The surface that this binder covers on Immunity protein 26, from Gammaproteobacteria, is made largely of loops, with aromatic and aliphatic side chains bordered by charged ones. The binder is a helical miniprotein of 88 residues. All structures and binding effects described here are computed, and none has been measured.

Target sequence: MGKLKRIKKLNSGDVFAIPLSNGFAFCVVCVGNEIAFFDHKVDASEMPNSLVELPIAFRVLVGNGEAQAGKWIFLDNIKLSDEMLSKSNFLHKPVGSQDYFIYCDGKSVMASEEEVKGLELFTVWFAEDILRRLEELFDGKECSTTAAIKMQLNIPF

Starting binder: MVSKKEIKKRAKKAKALLSELLEEFEENPEYSKSDIKEVKELMKKFIEYLEAGDFPQARVALYFLDAMVPEDDEDAERLIDKLKELVR

Predicted complex (target, then binder):
Amino acid sequence: MGKLKRIKKLNSGDVFAIPLSNGFAFCVVCVGNEIAFFDHKVDASEMPNSLVELPIAFRVLVGNGEAQAGKWIFLDNIKLSDEMLSKSNFLHKPVGSQDYFIYCDGKSVMASEEEVKGLELFTVWFAEDILRRLEELFDGKECSTTAAIKMQLNIPF
Amino acid sequence: MVSKKEIKKRAKKAKALLSELLEEFEENPEYSKSDIKEVKELMKKFIEYLEAGDFPQARVALYFLDAMVPEDDEDAERLIDKLKELVR
Repeated sequence: MGKLKRIKKLNSGDVFAIPLSNGFAFCVVCVGNEIAFFDHKVDASEMPNSLVELPIAFRVLVGNGEAQAGKWIFLDNIKLSDEMLSKSNFLHKPVGSQDYFIYCDGKSVMASEEEVKGLELFTVWFAEDILRRLEELFDGKECSTTAAIKMQLNIPF
Repeated sequence: MVSKKEIKKRAKKAKALLSELLEEFEENPEYSKSDIKEVKELMKKFIEYLEAGDFPQARVALYFLDAMVPEDDEDAERLIDKLKELVR
């Protein structure tokens, strides 16, 4: 093998509890370094019943080692749905460009504003960004991290 | 909203940190010449994105670079953490 990988990489199907200021949120590791975060908050760090039936609030690319940095609590490994095993489309808008691109699995294709509406931004999330987004979600607030990036990139939607 | 002056300051810091990180990769006998070429290409992309103020894409380049850091190389991991601070 010509290179080494960091062992801190997560396995598909890994489920974590994420400590919040008040309670716990949950996530499951999908594929392509994408992690899905559920729209579900409880007081206990124990595995929720029927986790896979919970609504997903957001699914984003997460950096290596961020579960450790965020002190996430490993709960279990579960079998993923076909949707969780499929890679997502992401919005890429290069700085200074008027063009939008859809990124998926190492490929980018130019796309219209209409085609990219609703996509997560093509970037990598750190544990502190994820914690902030979850806290904002459960406080009924918009994601300040996404808003700041969209402002920087002149994305009006 | 990072100023052009702050970007230049961060790019200078990044180049120094990447030079140290490259030495870590080059001194490791487990990395092939192809691996080192890939590392250098990722470092170049990181600097280009950072200098352009494209922090979302700089994070992506750094993510792929971080994926090449050896298990248990605490010095390389520390350098990656310092680079992450430049694109938060």

At the outset, binder helix 3 lies across target Phe122, Thr123, Val124 and Phe126, while helix 4 reaches charged residues nearby. Every replacement is made in the binder, and each variant is compared with its parent, the best design up to that point.

The first variant has leucine in place of Ala61, in helix 3, and is predicted to stabilize the complex. Neither residue keeps steady contact with the target, so the larger side chain may act through the binder's own packing. Binder Phe55 and Pro56 now rest against target Gln152 and Leu153, respectively, and the backbone hydrogen bond to Gln152 passes from binder Gly53 to Val2. This variant becomes the parent.

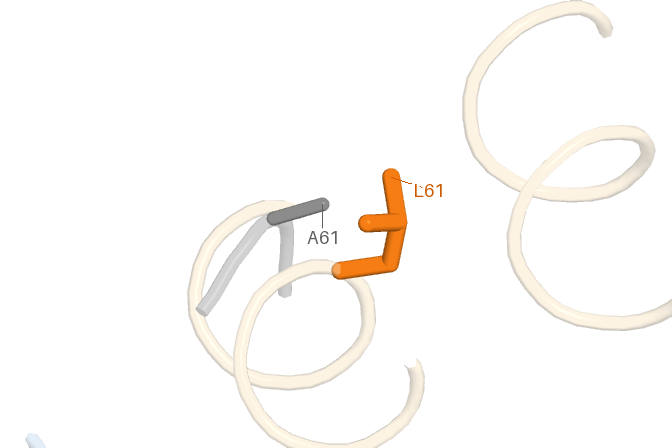
Leucine (new, orange) in place of Ala61 (old, gray), with no target residue (blue in other close-ups) near enough to draw. Each close-up shows one of several predicted models, with close polar atoms joined by dashes; a bond that most other predictions lack is treated as absent in the text.

Methionine in place of Tyr63, lysine in place of Arg78 and phenylalanine in place of Lys84 are together predicted to destabilize the complex. Methionine keeps tyrosine's contact with target Gly63 and Val124 but trades Asn64 for Asn33 and Leu61, while position 78 stays out of the interface. In helix 4, phenylalanine still meets target Phe126 but cannot form lysine's salt bridge to target Glu66. The binder shifts, and no single replacement can be blamed.

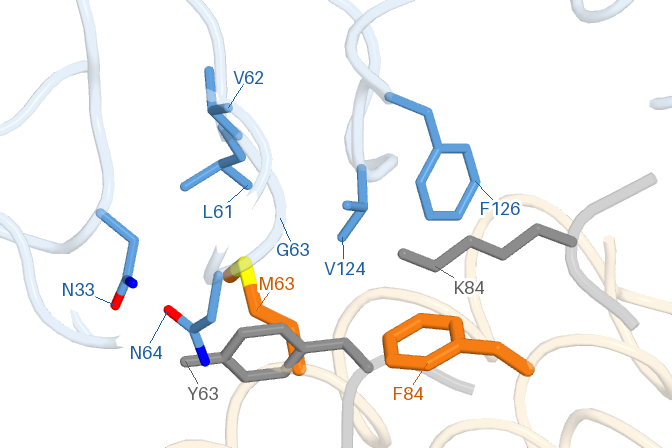
Methionine in place of Tyr63 and phenylalanine in place of Lys84, with target residues including Asn33, Val124 and Phe126.

With leucine in place of Phe55 and arginine in place of Glu74, the prediction is a less stable complex. The aromatic ring in helix 3 lies against target Gln152, which leucine only grazes, and binder Val2 loses its hydrogen bond there. Position 74 has no lasting target contact, making the missing ring the likelier cause.

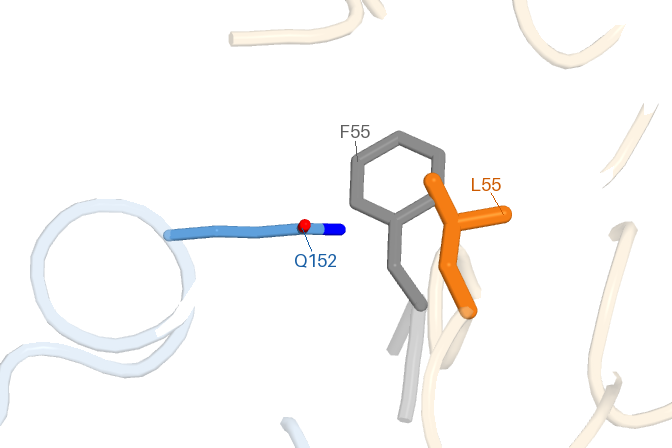
Leucine in place of Phe55, beside target Gln152.

Lysine in place of Arg59, in helix 3, is predicted to destabilize the complex greatly. Arginine hydrogen-bonds to the backbone of target Val124, pairs with Asp129 and leans on Phe126. Lysine retains only the Phe126 contact, and the binder moves. Charge alone is evidently insufficient: arginine's flat guanidinium group can engage several partners in a way that lysine's amine probably cannot match here.

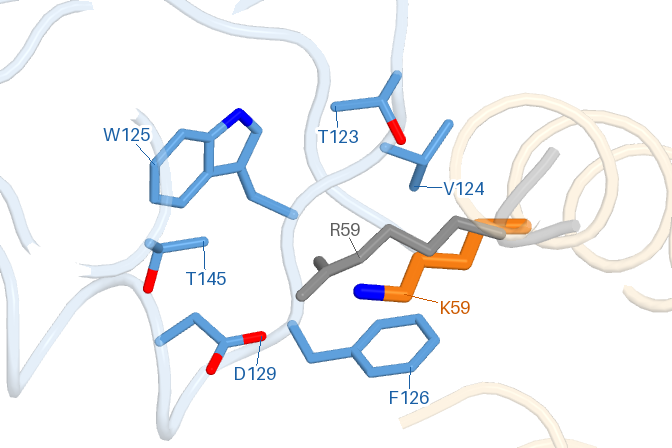
Lysine in place of Arg59, with target residues including Val124, Phe126 and Asp129.

The next variant carries isoleucine in place of Ala52, glutamine in place of Glu74 and proline in place of Arg78, a set predicted to destabilize the complex. The contacts do not explain this: position 52 still just brushes target Val95, and the others remain outside the interface. Proline lacks the backbone hydrogen that a helix uses for bonding, so it may disturb helix 4.

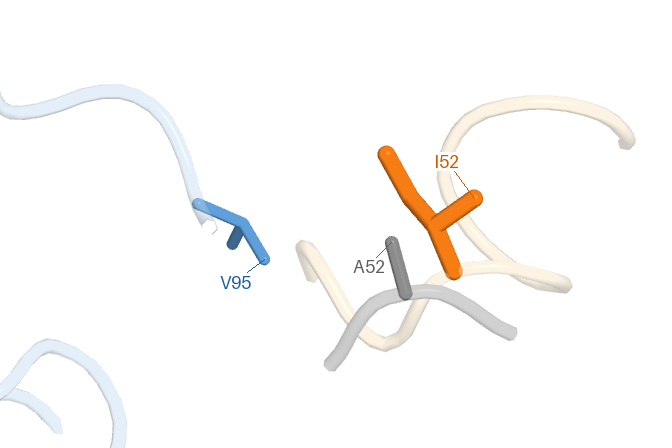
Isoleucine in place of Ala52, near target Val95.

Isoleucine in place of Glu77, in helix 4, leaves predicted stability about the same. In this parent the glutamate only skims target Lys5, and isoleucine finds no steady partner, so there seems little to lose. The parent is retained.

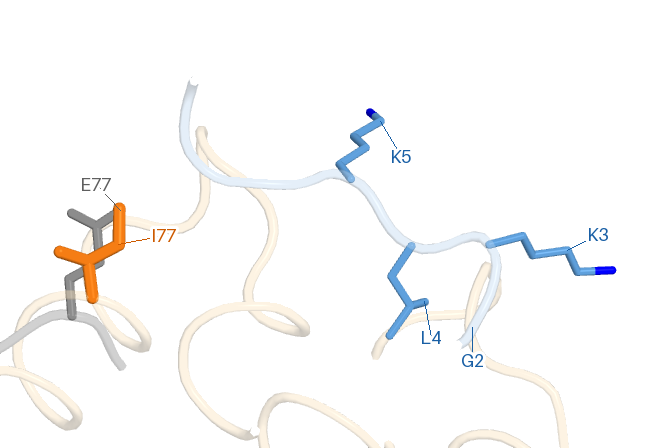
Isoleucine in place of Glu77, with target Gly2 through Lys5.

Phenylalanine in place of Tyr63 is predicted to make little difference to the complex. Both rings sit against target Gly63, Asn64 and Val124, suggesting that the tyrosine hydroxyl adds little in this parent. The replacement is not kept.

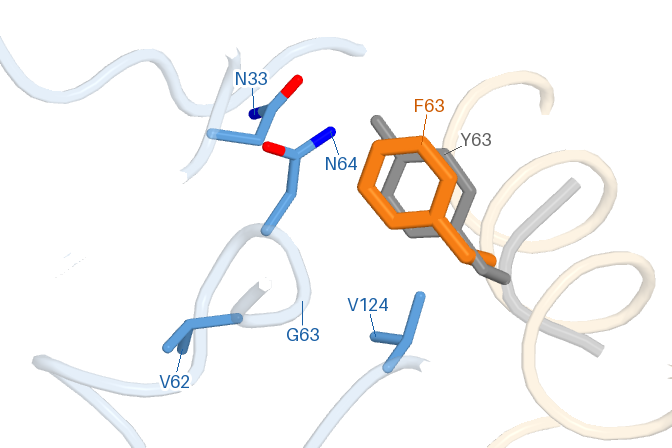
Phenylalanine in place of Tyr63, with target residues including Gly63, Asn64 and Val124.

With aspartate in place of Glu77, the complex is predicted to be about as stable as before. The shorter acid forms a salt bridge with target Arg6, which binder Asp66 and Val69 also engage. Exposed charges give up favorable interactions with water when they pair, which may cancel the gain. The parent stays.

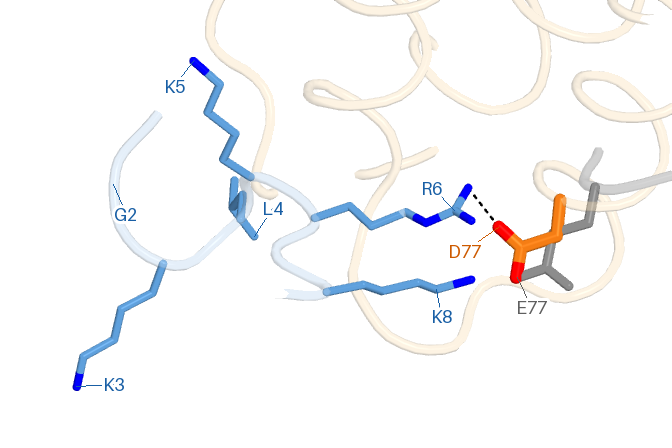
Aspartate in place of Glu77, with target residues including Lys5, Arg6 and Lys8.

Glutamine in place of Glu74 and methionine in place of Arg78 have a roughly neutral predicted effect and are not carried forward. Neither helix 4 position holds a target contact before or after. Since Gln74 is tolerated here, the earlier loss more plausibly comes from Pro78 or Ile52.

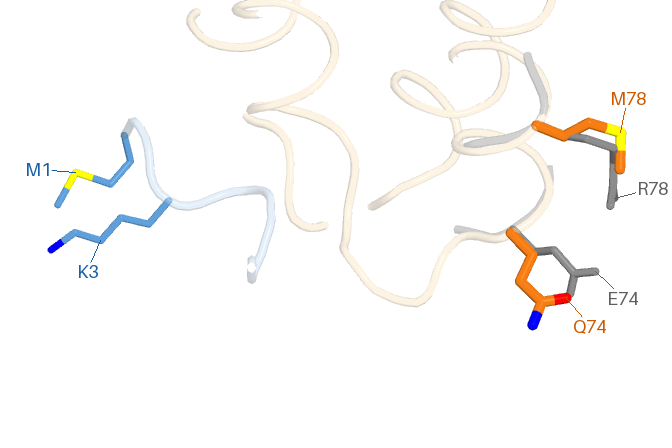
Glutamine in place of Glu74 and methionine in place of Arg78, with target Met1 and Lys3.

Glycine in place of Glu41, histidine in place of Tyr63 and lysine in place of Phe64 are jointly predicted to stabilize the complex. Histidine offers another flat ring to target Gly63, Asn64 and Val124. Binder positions 41, in helix 2, and 64, in helix 3, have no steady target partner in either form, and binder Gln57 loses contact with target His92. These contacts do not account for the gain, and all three replacements pass into the new parent.

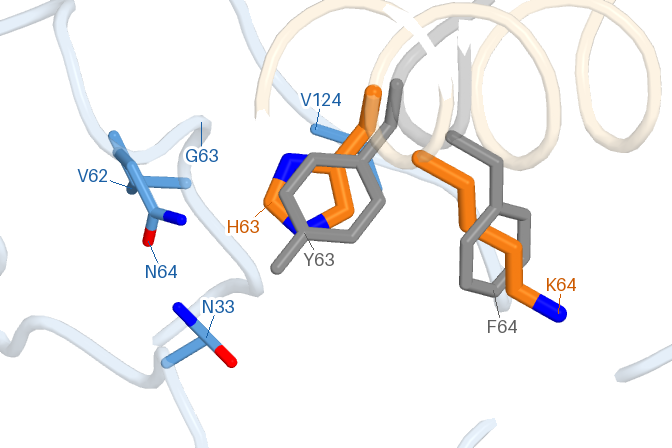
Histidine in place of Tyr63 and lysine in place of Phe64, with target residues including Gly63, Asn64 and Val124.

Putting asparagine in place of both Ala67 and Glu77 is predicted to stabilize the complex. Alanine, in helix 3, scarcely reaches the target, whereas Asn67 hydrogen-bonds to target Asn64. In helix 4, Asn77 bonds to target Lys8, where the glutamate has no steady partner. Binder Leu62 also settles against target Phe126, and binder Glu71 pairs backbone to backbone with target Arg6. Short amides, able to donate and accept hydrogen bonds, seem to suit this polar edge, though their separate contributions are unknown. Both join the parent.

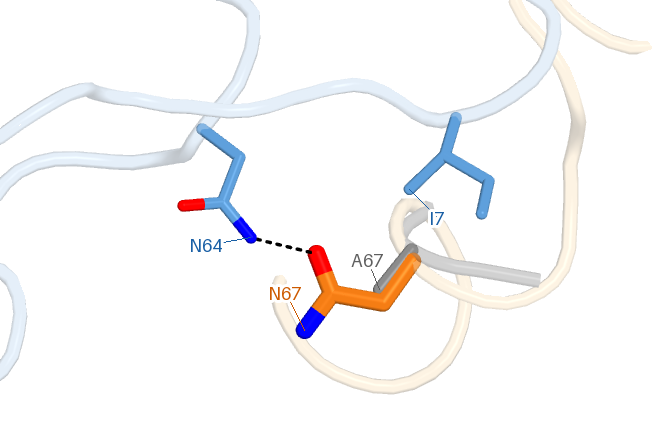
Asparagine in place of Ala67, with target Ile7 and Asn64.

A variant with tyrosine in place of Val2, tryptophan in place of Pro70 and alanine in place of Lys84 is predicted to destabilize the complex severely. Position 2 loses its backbone hydrogen bond to target Gln152. In the loop after helix 3, proline's contact with target Arg6 gives way to tryptophan lying along Lys3, Leu4 and Lys5. Alanine still touches target Phe126 but has no charge for Glu66. The new packing apparently cannot repay these losses.

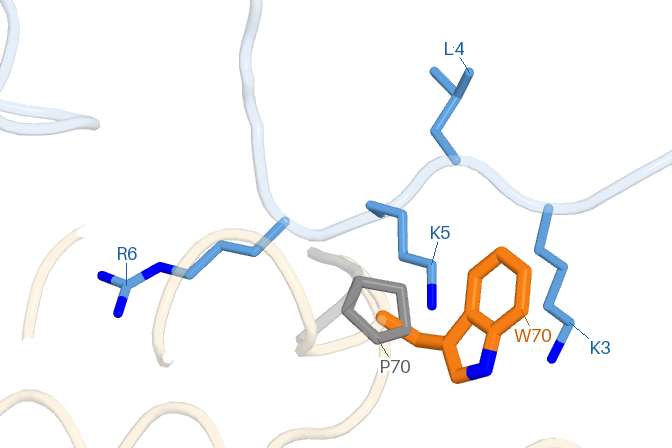
Tryptophan in place of Pro70, with target Lys3 through Arg6 and the parent overlaid on the new pose.

Leucine in place of Pro56, glutamate in place of Asp66 and histidine in place of Glu85 give a complex predicted to be far less stable. Leucine preserves the backbone bond to target Thr123 and contact with Ile149, but loses Leu153. The longer acid at position 66 rests on target Ile7, giving up aspartate's salt bridge and backbone bond to Lys8. Like-charge encounters with target Glu66 and Glu128 disappear, but any relief seems to be outweighed.

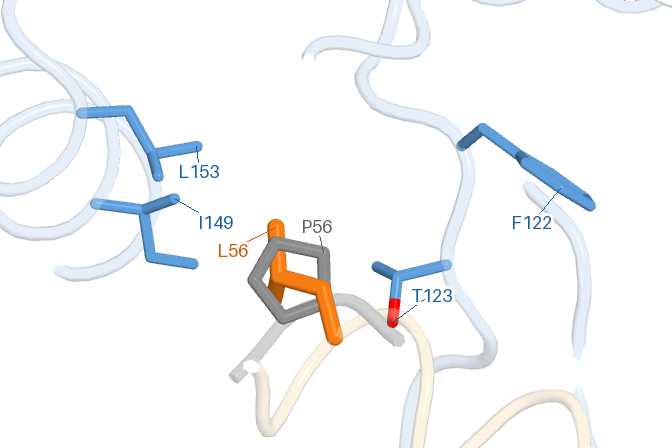
Leucine in place of Pro56, with target Phe122, Thr123, Ile149 and Leu153.

For isoleucine in place of Asp72 with serine in place of Lys84, the prediction is strong destabilization. Each replacement removes a salt bridge, from the binder loop to target Arg6 and from helix 4 to target Glu66. Serine remains against target Phe126, yet the binder changes position, suggesting that these charge pairs help to orient it.

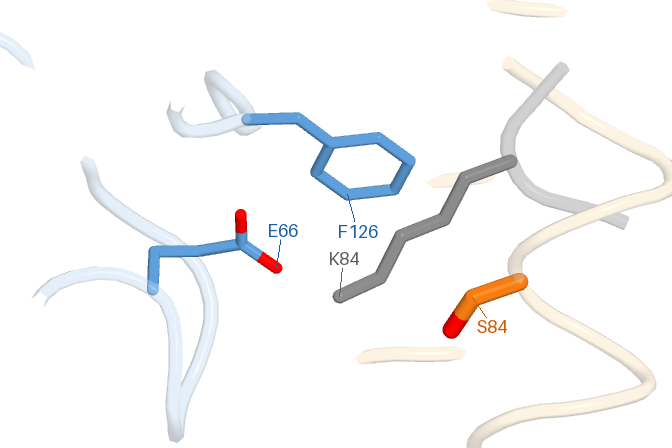
Serine in place of Lys84, with target Glu66 and Phe126.

Glutamine in place of Val2 and tryptophan in place of Lys84 are predicted to destabilize the complex markedly. The bonds to target Gln152 and Glu66 from these positions vanish, although tryptophan still meets Phe126. The binder shifts, and its Arg59 lets go of the target Val124 backbone. A large ring appears to be no substitute for lysine's charge, but position 2 may share the blame.

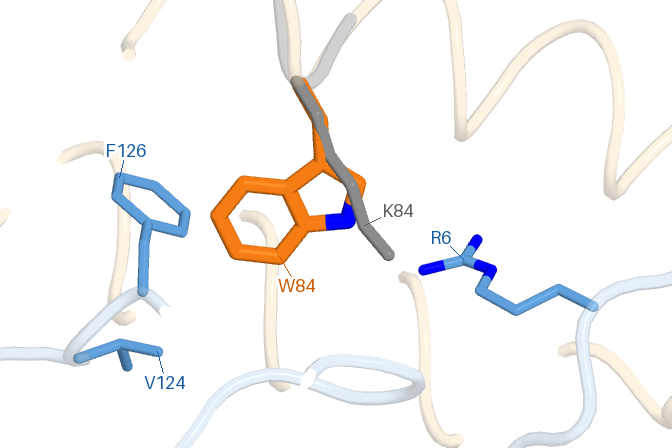
Tryptophan in place of Lys84, with target Arg6, Val124 and Phe126 and the parent overlaid on the new pose.

Leucine in place of Met1, leucine in place of Gly53 and phenylalanine in place of Asp54, all in loops, are predicted to destabilize the complex greatly. Binder Leu1 keeps target Met151 but loses Gln152, and Leu53 makes only glancing contact. Phenylalanine stays against target Val95 but cannot reproduce aspartate's hydrogen bond to its backbone. The added hydrophobic bulk seems to cost polar bonds while gaining little packing.

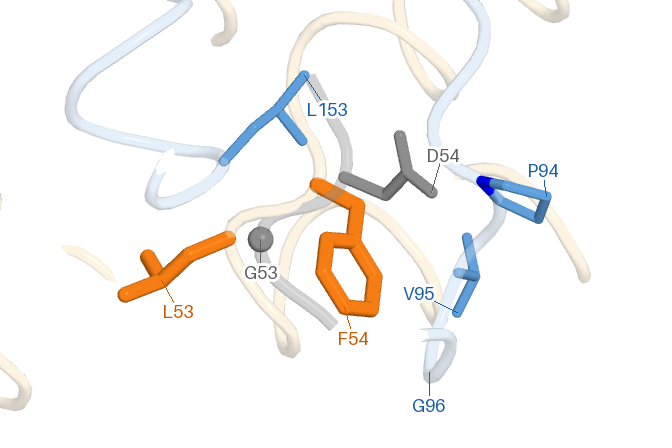
Phenylalanine in place of Asp54 and leucine in place of Gly53, with target Pro94, Val95, Gly96 and Leu153.

Combining tyrosine in place of Glu30, arginine in place of Ala52 and methionine in place of Phe55 is predicted to destabilize the complex. Tyrosine gives its loop a new contact with target Lys5, while positions 52 and 55 stay at the fringe. Binder Val2, Pro56 and Leu62 lose their hold on target Gln152, Ile149 and Phe126, respectively, so the cost may be indirect.

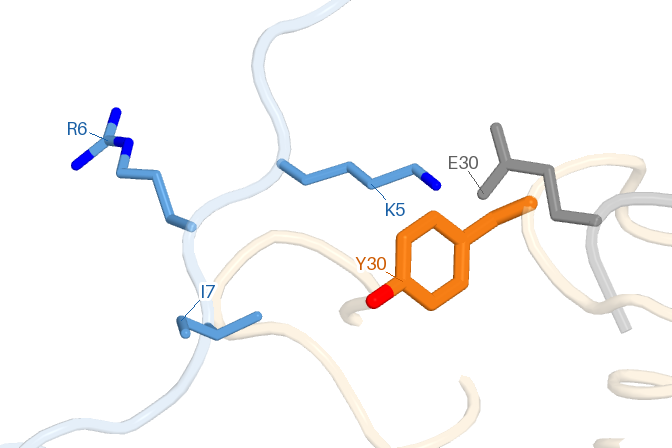
Tyrosine in place of Glu30, with target Lys5, Arg6 and Ile7.

The best design overall carries Gly41, Leu61, His63, Lys64, Asn67 and Asn77. It is predicted to form a far more stable complex than the starting binder, and its interface is modelled with confidence.

Final binder: MVSKKEIKKRAKKAKALLSELLEEFEENPEYSKSDIKEVKGLMKKFIEYLEAGDFPQARVLLHKLDNMVPEDDEDANRLIDKLKELVR

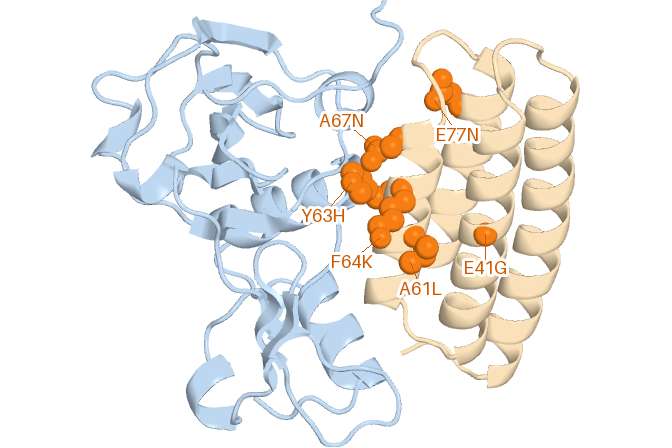
The final complex, with the target pale blue, the binder pale orange and side chains that differ from the start as orange spheres.

The predictions favor a binder whose helix 3 covers target Phe122 through Phe126 with Pro56, Gln57, Val60 and Leu62. The clearest preference is for arginine at position 59, reaching target Asp129 and the Val124 backbone. A flat ring suits position 63, and leucine is favored over alanine at 61 despite having no steady target contact.

Around this center, the predictions favor matched polar partners: binder Asn67 and Asn77 for target Asn64 and Lys8, binder Asp66 and Asp72 for target Lys8 and Arg6, binder Asp54 for the target Val95 backbone, and binder Lys84 for target Glu66. These preferences are inferred from combined replacements, though every variant that removes Lys84 fares worse. The changes to avoid, by the same predictions, are lysine at 59, trading these polar bonds for hydrophobic bulk, loosening the binder's N-terminus from target Gln152 and, probably, placing proline within helix 4.